Engineer: The target is an XF1762 family protein from Micrococcales: MSTTTGERVRLERAPIGLRDANAWVDRIHRHHGPTRGHKFSTSVIDDQGAVRGVGIAGRPVSRHLQAQGYIEVTRVATDGTPNACSMLYGGLRAAAITLGYKPWQVVTYTLASETGASLRAAGWVLDSTSAGGSWDRADRPRADEHPLEPKLRWIAGPRPTL

The starting minibinder is: DRDEEYLKFLEKSKEKGKKKVKKELKKKGLTNVTDKEIDKMVKKVAKKVFKKYKDSVDSPEDLKFIFLYALHLEVEKLFKKQ

Folding the sequences together gives this model.
């Protein structure tokens, strides 16, 4: 039982199907939510094969991004094992690339108050064309909207400079 | 050289890939897929993954994950066809 002494757990990324990913999330968060819009999932496992976290990607909330072929990471859930989140973000990028997405077509969001440390560790970057960009502004978060949660958009890799 | 390192790592990963394919097939009730068919799938996917992604990853571990994920996708295709 030496691997359970609160120390570093060796993790590796592993495929997981959406059914199993959702079941794992439900057990951890008591989440009975829908699986609608989800397209793929990945996991991290420890050296005994136990799942320590899952990531799920699916249809973007933004209709504009969906029309442009983007995919959104909508769930990253872990049991608190160190490094699991950053490894999941790396695995989600790799799975998306395998499915034919470009890294900059893979998005996720953080609250502006969050550091994004796991995303930075996984090589994700803030999107310089984020929510206020070229699709511009009829929806500015001003007095007549519900600006509950200012958010930053991240992409799984930088856009080509040309 | 790096290509040789990546090929060796993928070769070492084939047995793990075969085990994972067998487990997933059994879970999905696709028990009529033969070991020979699984071996062909594993070889084909490893070759494809190396050719397509060797220059798109920074480590052999990333390439291994893409290989395992591509095998997972092949099993899902079989399930949807049957």
């Amino acid at each position: 039982m030496s691997t359970t002494t609160g120390e570093r757990v060796r993790l590796e990324r592993a495929p997981i199907g959406l059914r199993d990913a959702n079941a794992w999330v439900d057990r951890i968060h008591r989440h009975h939510g829908p699986t609608r819009g989800h397209k793929f999932s990945t996991s991290v496992i420890d050296d005994q094969g136990a799942v320590r976290g899952v990531g799920i990607a699916g249809r973007p909330v933004s209709r504009h991004l969906q029309a442009q072929g983007y995919i959104e990471v909508t769930r990253v859930a872990t049991d608190g094992t160190p490094n699991a989140c950053s490894m999941l973000y790396g695995g989600l990028r790799a799975a998306a690339i395998t499915l034919g997405y470009k890294p900059w077509q893979v998005v996720t969001y953080t609250l502006a108050s969050e550091t994004g440390a796991s995303l930075r560790a996984a090589g994700w970057v803030l999107d310089s064309t984020s929510a206020g960009g070229s699709w511009d502004r009829a929806d500015r978060p001003r007095a007549d909207e519900h600006p509950l949660e200012p958010k930053l958009r991240w992409i799984a890799g930088p856009r080509p400079t040309l | 050289d790096r290509d040789e390192e990546y090929l060796k790592f993928l070769e070492k990963s084939k047995e793990k890939g075969k085990k994972k394919v067998k487990k997933e097939l059994k879970k999905k009730g696709l028990t009529n897929v033969t070991d020979k068919e699984i071996d062909k799938m594993v070889k084909k996917v490893a070759k494809k993954v190396f050719k397509k992604y060797k220059d798109s990853v920074d480590s052999p571990e990333d390439l291994k994950f893409i290989f395992l994920y591509a095998l997972h996708l092949e099993v899902e295709k079989l399930f949807k066809k049957q």

Analyst: All structures and binding outcomes here are predictions, with no measurements behind them.

Engineer: Briefly, Lys16Tyr + Lys20Glu + Phe65Tyr in the binder, and binding?

Analyst: Predicted to impair it severely, leaving no reliable pose. Lys16 originally forms a salt bridge with target Glu12, and Lys20 grazes target Ile45. Phe65, in helix 3, nestles against target Arg13, Ala14, Pro15, Thr42, Gly91 and Ala94. An added hydroxyl may not fit there, though removing the bridge could also matter.

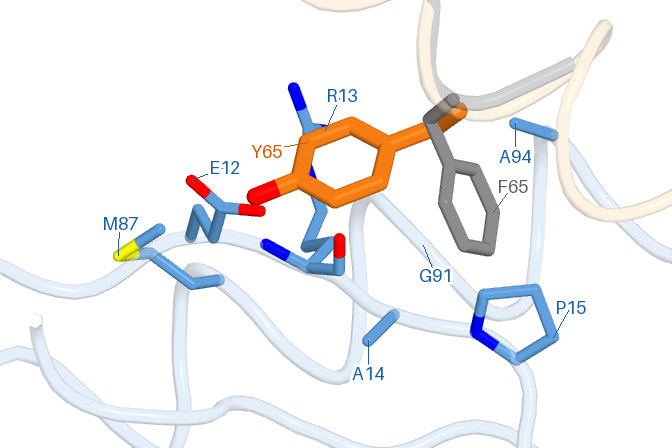
Phe65Tyr overlaid on the earlier pose near target Arg13, Pro15 and Gly91, with the old side chain gray, the new orange and target residues blue. In every panel, a dashed line is a polar contact in that particular model; the text goes by what most predictions agree on, which may be fewer bonds.

Engineer: Is Lys64His + Tyr69Thr predicted to improve on the running best?

Analyst: No, a large step backward, with no dependable placement. Lys64 has no stable target contact, but Tyr69, in helix 3, covers target Pro15, Ala95, Thr98 and Leu99. Threonine is probably too short to span that largely nonpolar patch.

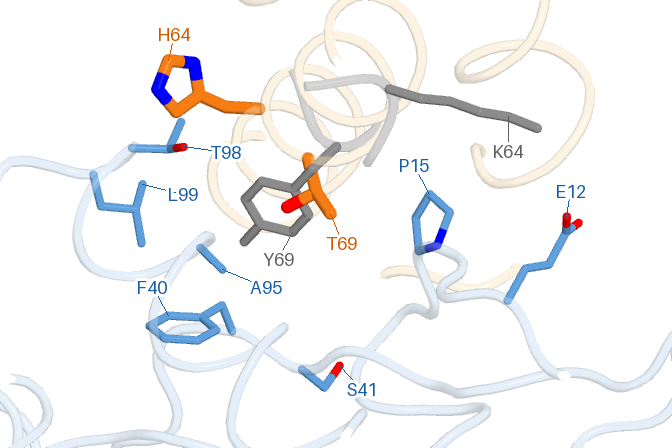
Tyr69Thr + Lys64His with target Glu12, Pro15, Ala95 and Leu99.

Engineer: True or false: Lys16Thr + Phe65His + Leu73Asp weakens binding.

Analyst: True, predicted binding is far weaker and the pose uncertain. The mutant gives up the bridge to target Glu12, makes ring 65 more polar, and puts a charge where Leu73 meets target Leu99. Each could hurt.

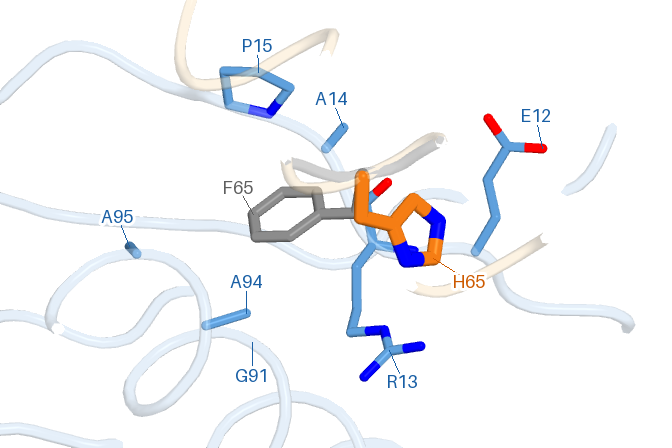
Phe65His overlaid on the earlier pose near target Arg13, Pro15 and Ala94.

Engineer: Would Lys20Val + Met41Leu + Phe79Tyr tighten or loosen the grip?

Analyst: Tighten it, in the prediction, so this becomes the running best. Lys20 only brushes target Ile45, and none of the new residues, one in each helix, steadily touches the target. Elsewhere, binder Lys64 gains a salt bridge to target Glu12, while Tyr69 leaves target Pro15. The contacts don't clearly explain the gain.

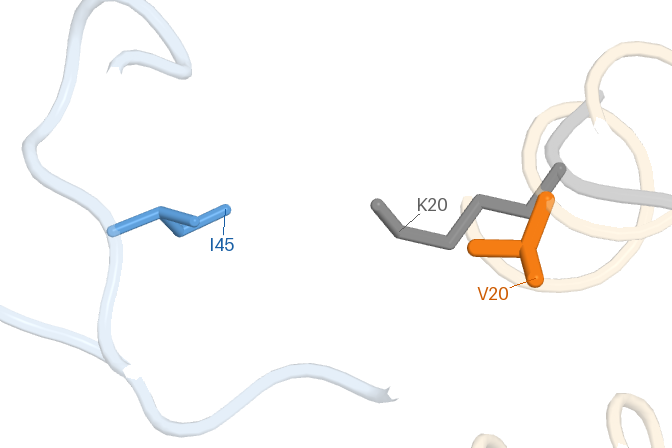
Lys20Val with target Ile45.

Engineer: How's binding affected by Pro60Ala + Leu68Tyr + Tyr69Phe?

Analyst: Negatively, as modelled. Position 60 stays off the interface, and Tyr68 rests on target Pro15 as leucine does. Phe69 keeps target Ala95, Thr98 and Leu99 and adds Phe40. Packing looks preserved, so the cause is unclear.

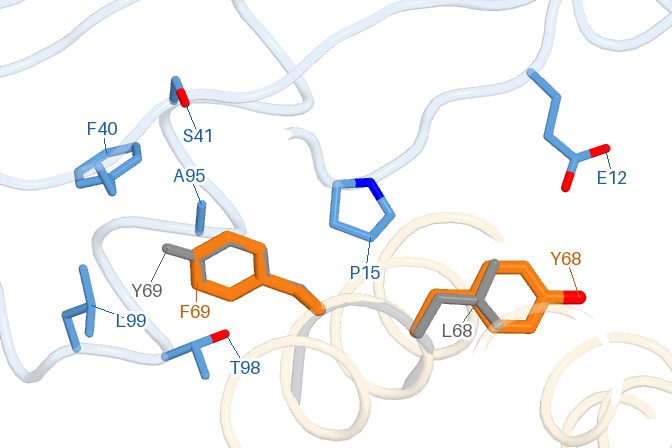
Tyr69Phe + Leu68Tyr with target Pro15, Phe40 and Leu99.

Engineer: Is Tyr53Lys + Leu73Asp an expected improvement?

Analyst: No, a major setback, without a trustworthy pose. In the running best, Tyr53 of helix 2 lies on target Ile97, and Leu73 on target Leu99. Both mutations bring charges to hydrophobic partners, which likely cannot repay the cost of stripping away their water.

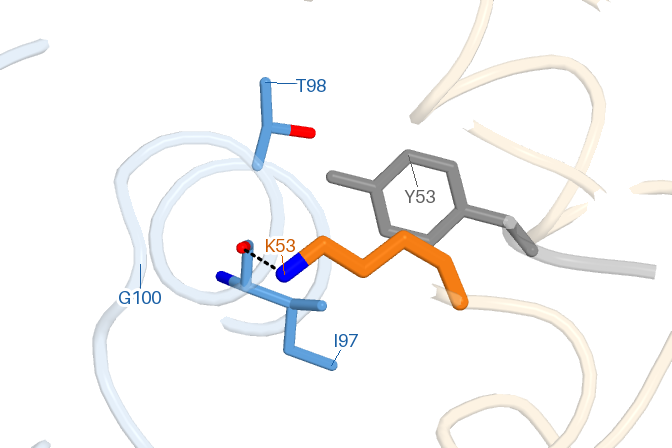
Tyr53Lys with target Ile97, Thr98 and Gly100.

Engineer: True or false: Lys64His + Tyr69Leu + His72Met makes a weaker binder.

Analyst: True, much weaker by prediction, and it cannot be placed reliably. It replaces the lysine bridging to target Glu12, the ring covering target Ala95, Thr98 and Leu99, and the histidine against target Pro15. Flat rings may suit this surface better than aliphatic chains, but the effects aren't separable.

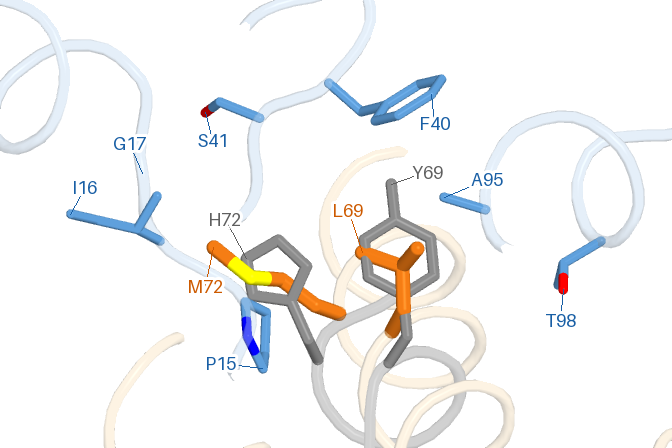
Tyr69Leu + His72Met with target Pro15, Ala95 and Thr98.

Engineer: Would Tyr53Phe + Leu68Trp tighten or loosen the hold?

Analyst: It is predicted to tighten it, and both mutations join the running best. Phe53 touches target Thr98 as well as Ile97. Trp68 keeps leucine's contact with target Pro15 and extends to Glu12. Binder Glu61 also gains a backbone hydrogen bond to target Arg13, and binder Ile66 settles against target Thr98. Broader packing plausibly helps, though neither mutation can claim the credit alone.

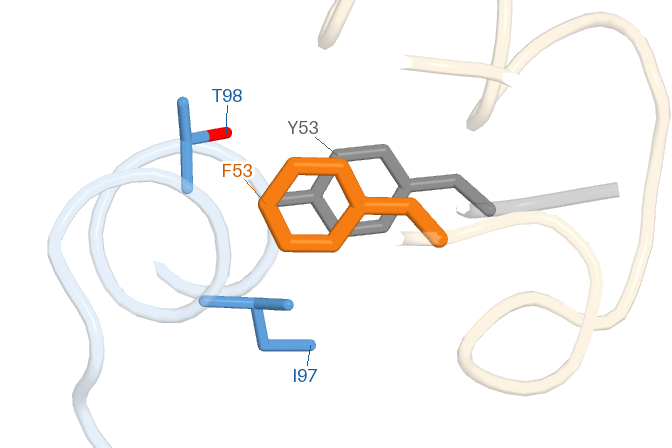
Tyr53Phe with target Ile97 and Thr98.

Engineer: How's binding affected by Glu15Asp + Glu24Arg + Tyr69Phe?

Analyst: Very negatively, in the prediction. Positions 15 and 24, in helix 1, have no lasting target contact before or after. Tyr69 touches target Pro15 again in the running best, and Phe69 trades that for Phe40. Binder His72 gains target Ile16, but Phe65 loses target Pro15 and the Glu61 hydrogen bond disappears, suggesting that helix 3 sits less well.

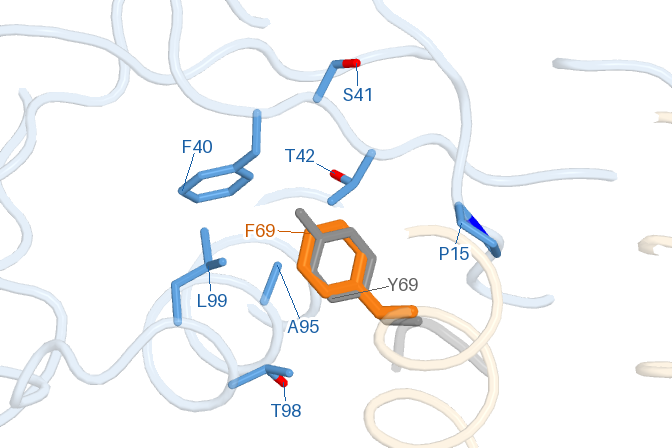
Tyr69Phe with target Pro15, Phe40 and Ala95.

Engineer: Briefly, Lys26Glu + Tyr69Phe + Lys81Ser and binding?

Analyst: Expected to impair it. Neither the lysines nor their replacements engage the target. Phe69 again swaps target Pro15 for Phe40, and Glu61 loses its bond to target Arg13. The missing hydroxyl is a suspect, though the binder's charge changes too.

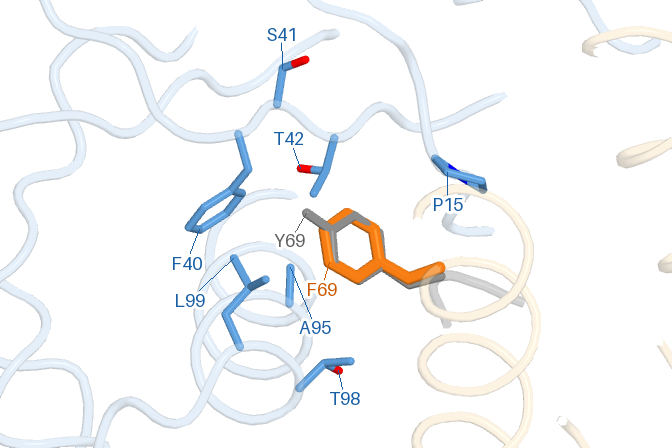
Tyr69Phe with target Pro15, Phe40 and Ser41.

Engineer: Is Asp1Ser + Lys28Leu + Tyr69Phe predicted to beat the running best?

Analyst: No, a step backward. Positions 1, at the chain's start, and 28, in helix 1, remain outside the interface. Phe69 makes the same swap and the Glu61 bond goes. Binder Phe65 picks up target Ala95, apparently without making up the difference.

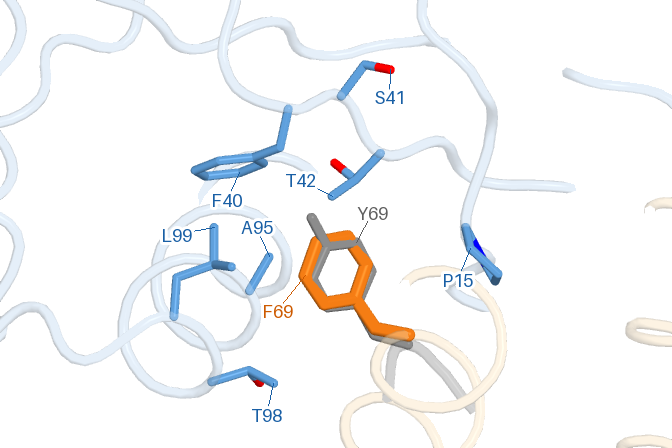
Tyr69Phe with target Phe40, Ala95 and Thr98.

Engineer: True or false: Ser56Leu + Leu63Ile + Tyr69Phe weakens binding.

Analyst: False; predicted binding barely shifts, and the running best stays. Loop residue Ser56 only skims target Ile97, whereas leucine packs against it. That hydrophobic contact may offset the Phe69 swap and the lost Glu61 bond, which both recur. Phe65 again gains target Ala95, and position 63 stays out of contact.

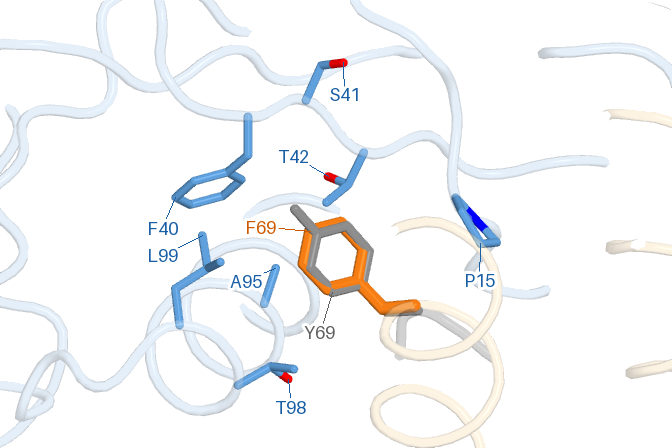
Tyr69Phe with target Phe40, Thr98 and Leu99.

Engineer: Would Lys16Glu + Lys27Leu + Phe53Leu tighten or loosen the grip?

Analyst: Loosen it greatly, as modelled. Helix 1 loses its salt bridges to target Glu12 and Asp20, and Leu53 scarcely reaches target Ile97 and Thr98. Binder Ile66 gains target Ile97, while Tyr69 leaves target Leu99 for Thr42 and a hydrogen bond to the Ser41 backbone. Trp68 loses target Glu12 and the Glu61 bond breaks, so the losses seem to outweigh the gains.

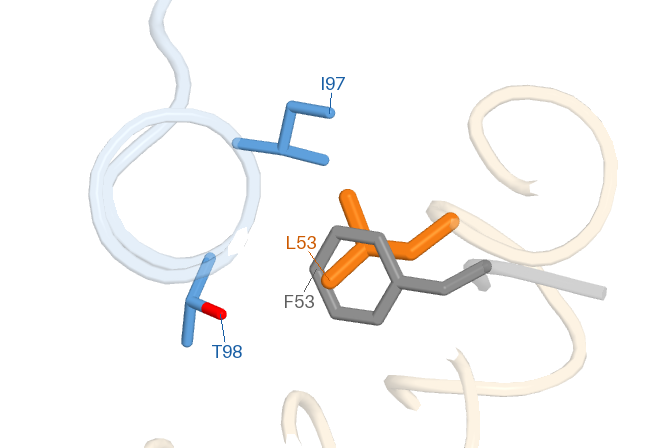
Phe53Leu with target Ile97 and Thr98.

Engineer: How's binding affected by Leu30Ile + Tyr69Phe?

Analyst: Negatively, by prediction. Phe69 once more exchanges target Pro15 for Phe40, and the Glu61 bond is lost. Leu30Ile is a conservative loop change with no steady target contact, which strengthens the suspicion that the tyrosine is useful.

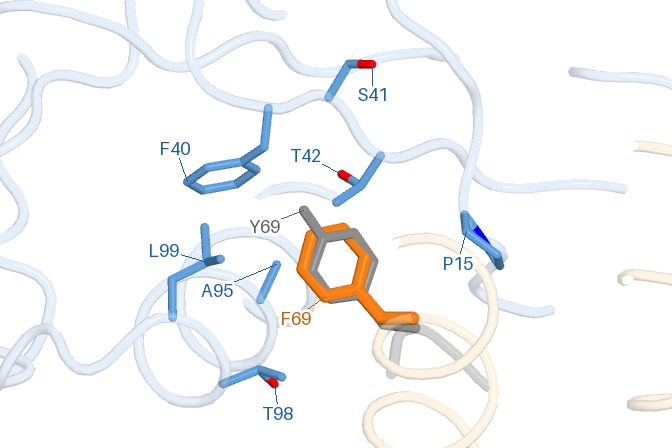
Tyr69Phe with target Pro15, Phe40 and Thr42.

Engineer: Briefly, Leu25Ala + Tyr69Phe?

Analyst: It impairs computed binding, with the same exchange at position 69 and the same missing bond. Position 25 holds no target residue either way, though trimming a leucine could disturb the binder's own packing.

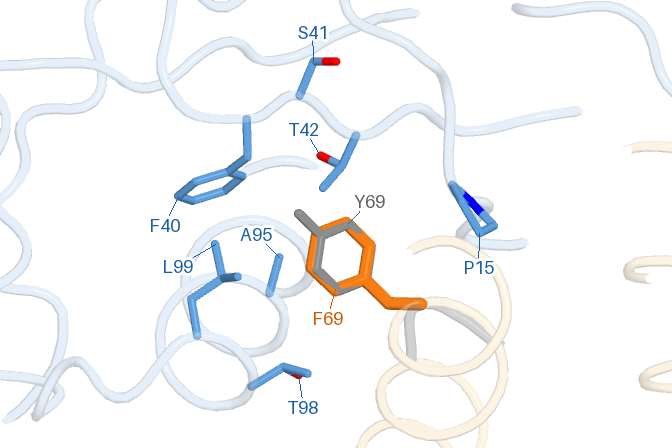
Tyr69Phe with target Pro15, Phe40 and Leu99.

Engineer: Is Glu61Ser + Asp62Glu + Lys64Met a predicted improvement?

Analyst: No, a long step backward, and the pose moves. In helix 3, Ser61 lacks the hydrogen bond to target Arg13. The longer Glu62 abandons aspartate's salt bridge to that arginine, instead bonding to the backbone of target Leu18 and leaning on target His38. Met64 drops a faint contact with target Glu12, and Leu73 leaves target Leu99. The arginine links may help keep the binder aligned.

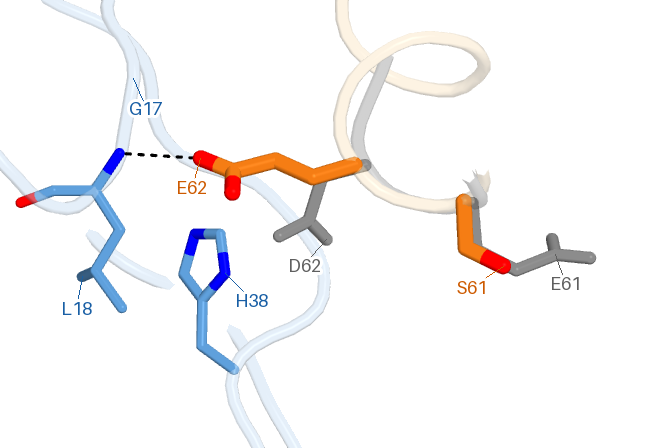
Asp62Glu + Glu61Ser near target Gly17, Leu18 and His38, with the old binder overlaid on the new pose.

Engineer: True or false: Glu5Lys + Glu24Arg weakens binding.

Analyst: True, it is predicted to be weaker. Neither helix 1 position steadily contacts the target, before or after, so these charge reversals presumably act indirectly. The Glu61 bond vanishes here too, so its loss isn't specific to Tyr69Phe.

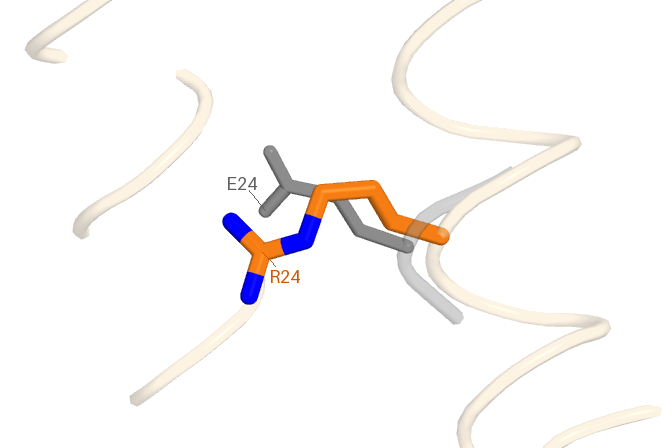
Glu24Arg, with no target residue near enough to draw.

Engineer: Which design is best overall?

Analyst: The one carrying Lys20Val + Met41Leu + Tyr53Phe + Leu68Trp + Phe79Tyr. It is predicted to bind far better than the start, with a confidently modelled interface: DRDEEYLKFLEKSKEKGKKVVKKELKKKGLTNVTDKEIDKLVKKVAKKVFKKFKDSVDSPEDLKFIFWYALHLEVEKLYKKQ

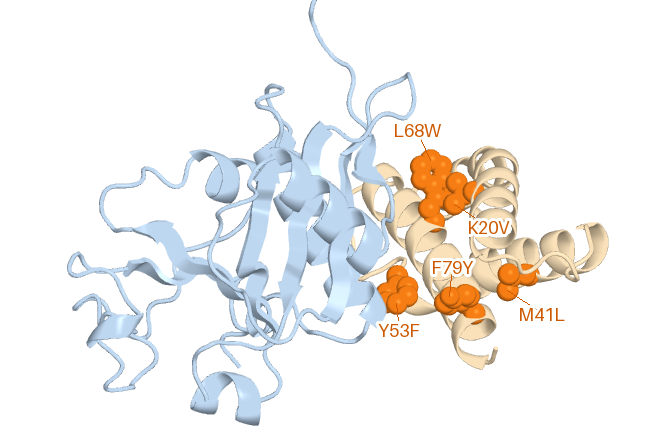
The final complex, target pale blue and binder pale orange, with side chains that differ from the start as orange spheres.

Engineer: What does this target want from a binder?

Analyst: The predictions favor an aromatic, largely nonpolar face on helix 3. Binder Phe65, Trp68, Tyr69 and His72 gather around target Pro15, with Phe65 and Tyr69 also reaching the target helix between Gly91 and Leu99. Hydrophobic binder residues cover more of that helix: Phe53 on Ile97 and Thr98, Ile66 on Ala94 and Thr98, and Leu73 on Leu99.

Around that face, they favor complementary polar groups: binder Lys16 and Lys27 opposite target Glu12 and Asp20, and binder Asp62 and Glu61 holding target Arg13 through a salt bridge and a backbone hydrogen bond.

They disfavor mutants with charges at binder positions 53 or 73, more polar rings at 65, nonaromatic residues at 69, or broken salt bridges at 16, 27 or 62. Even phenylalanine at 69 at best breaks even. Every mutant combines several mutations, so these preferences for individual positions remain inferences.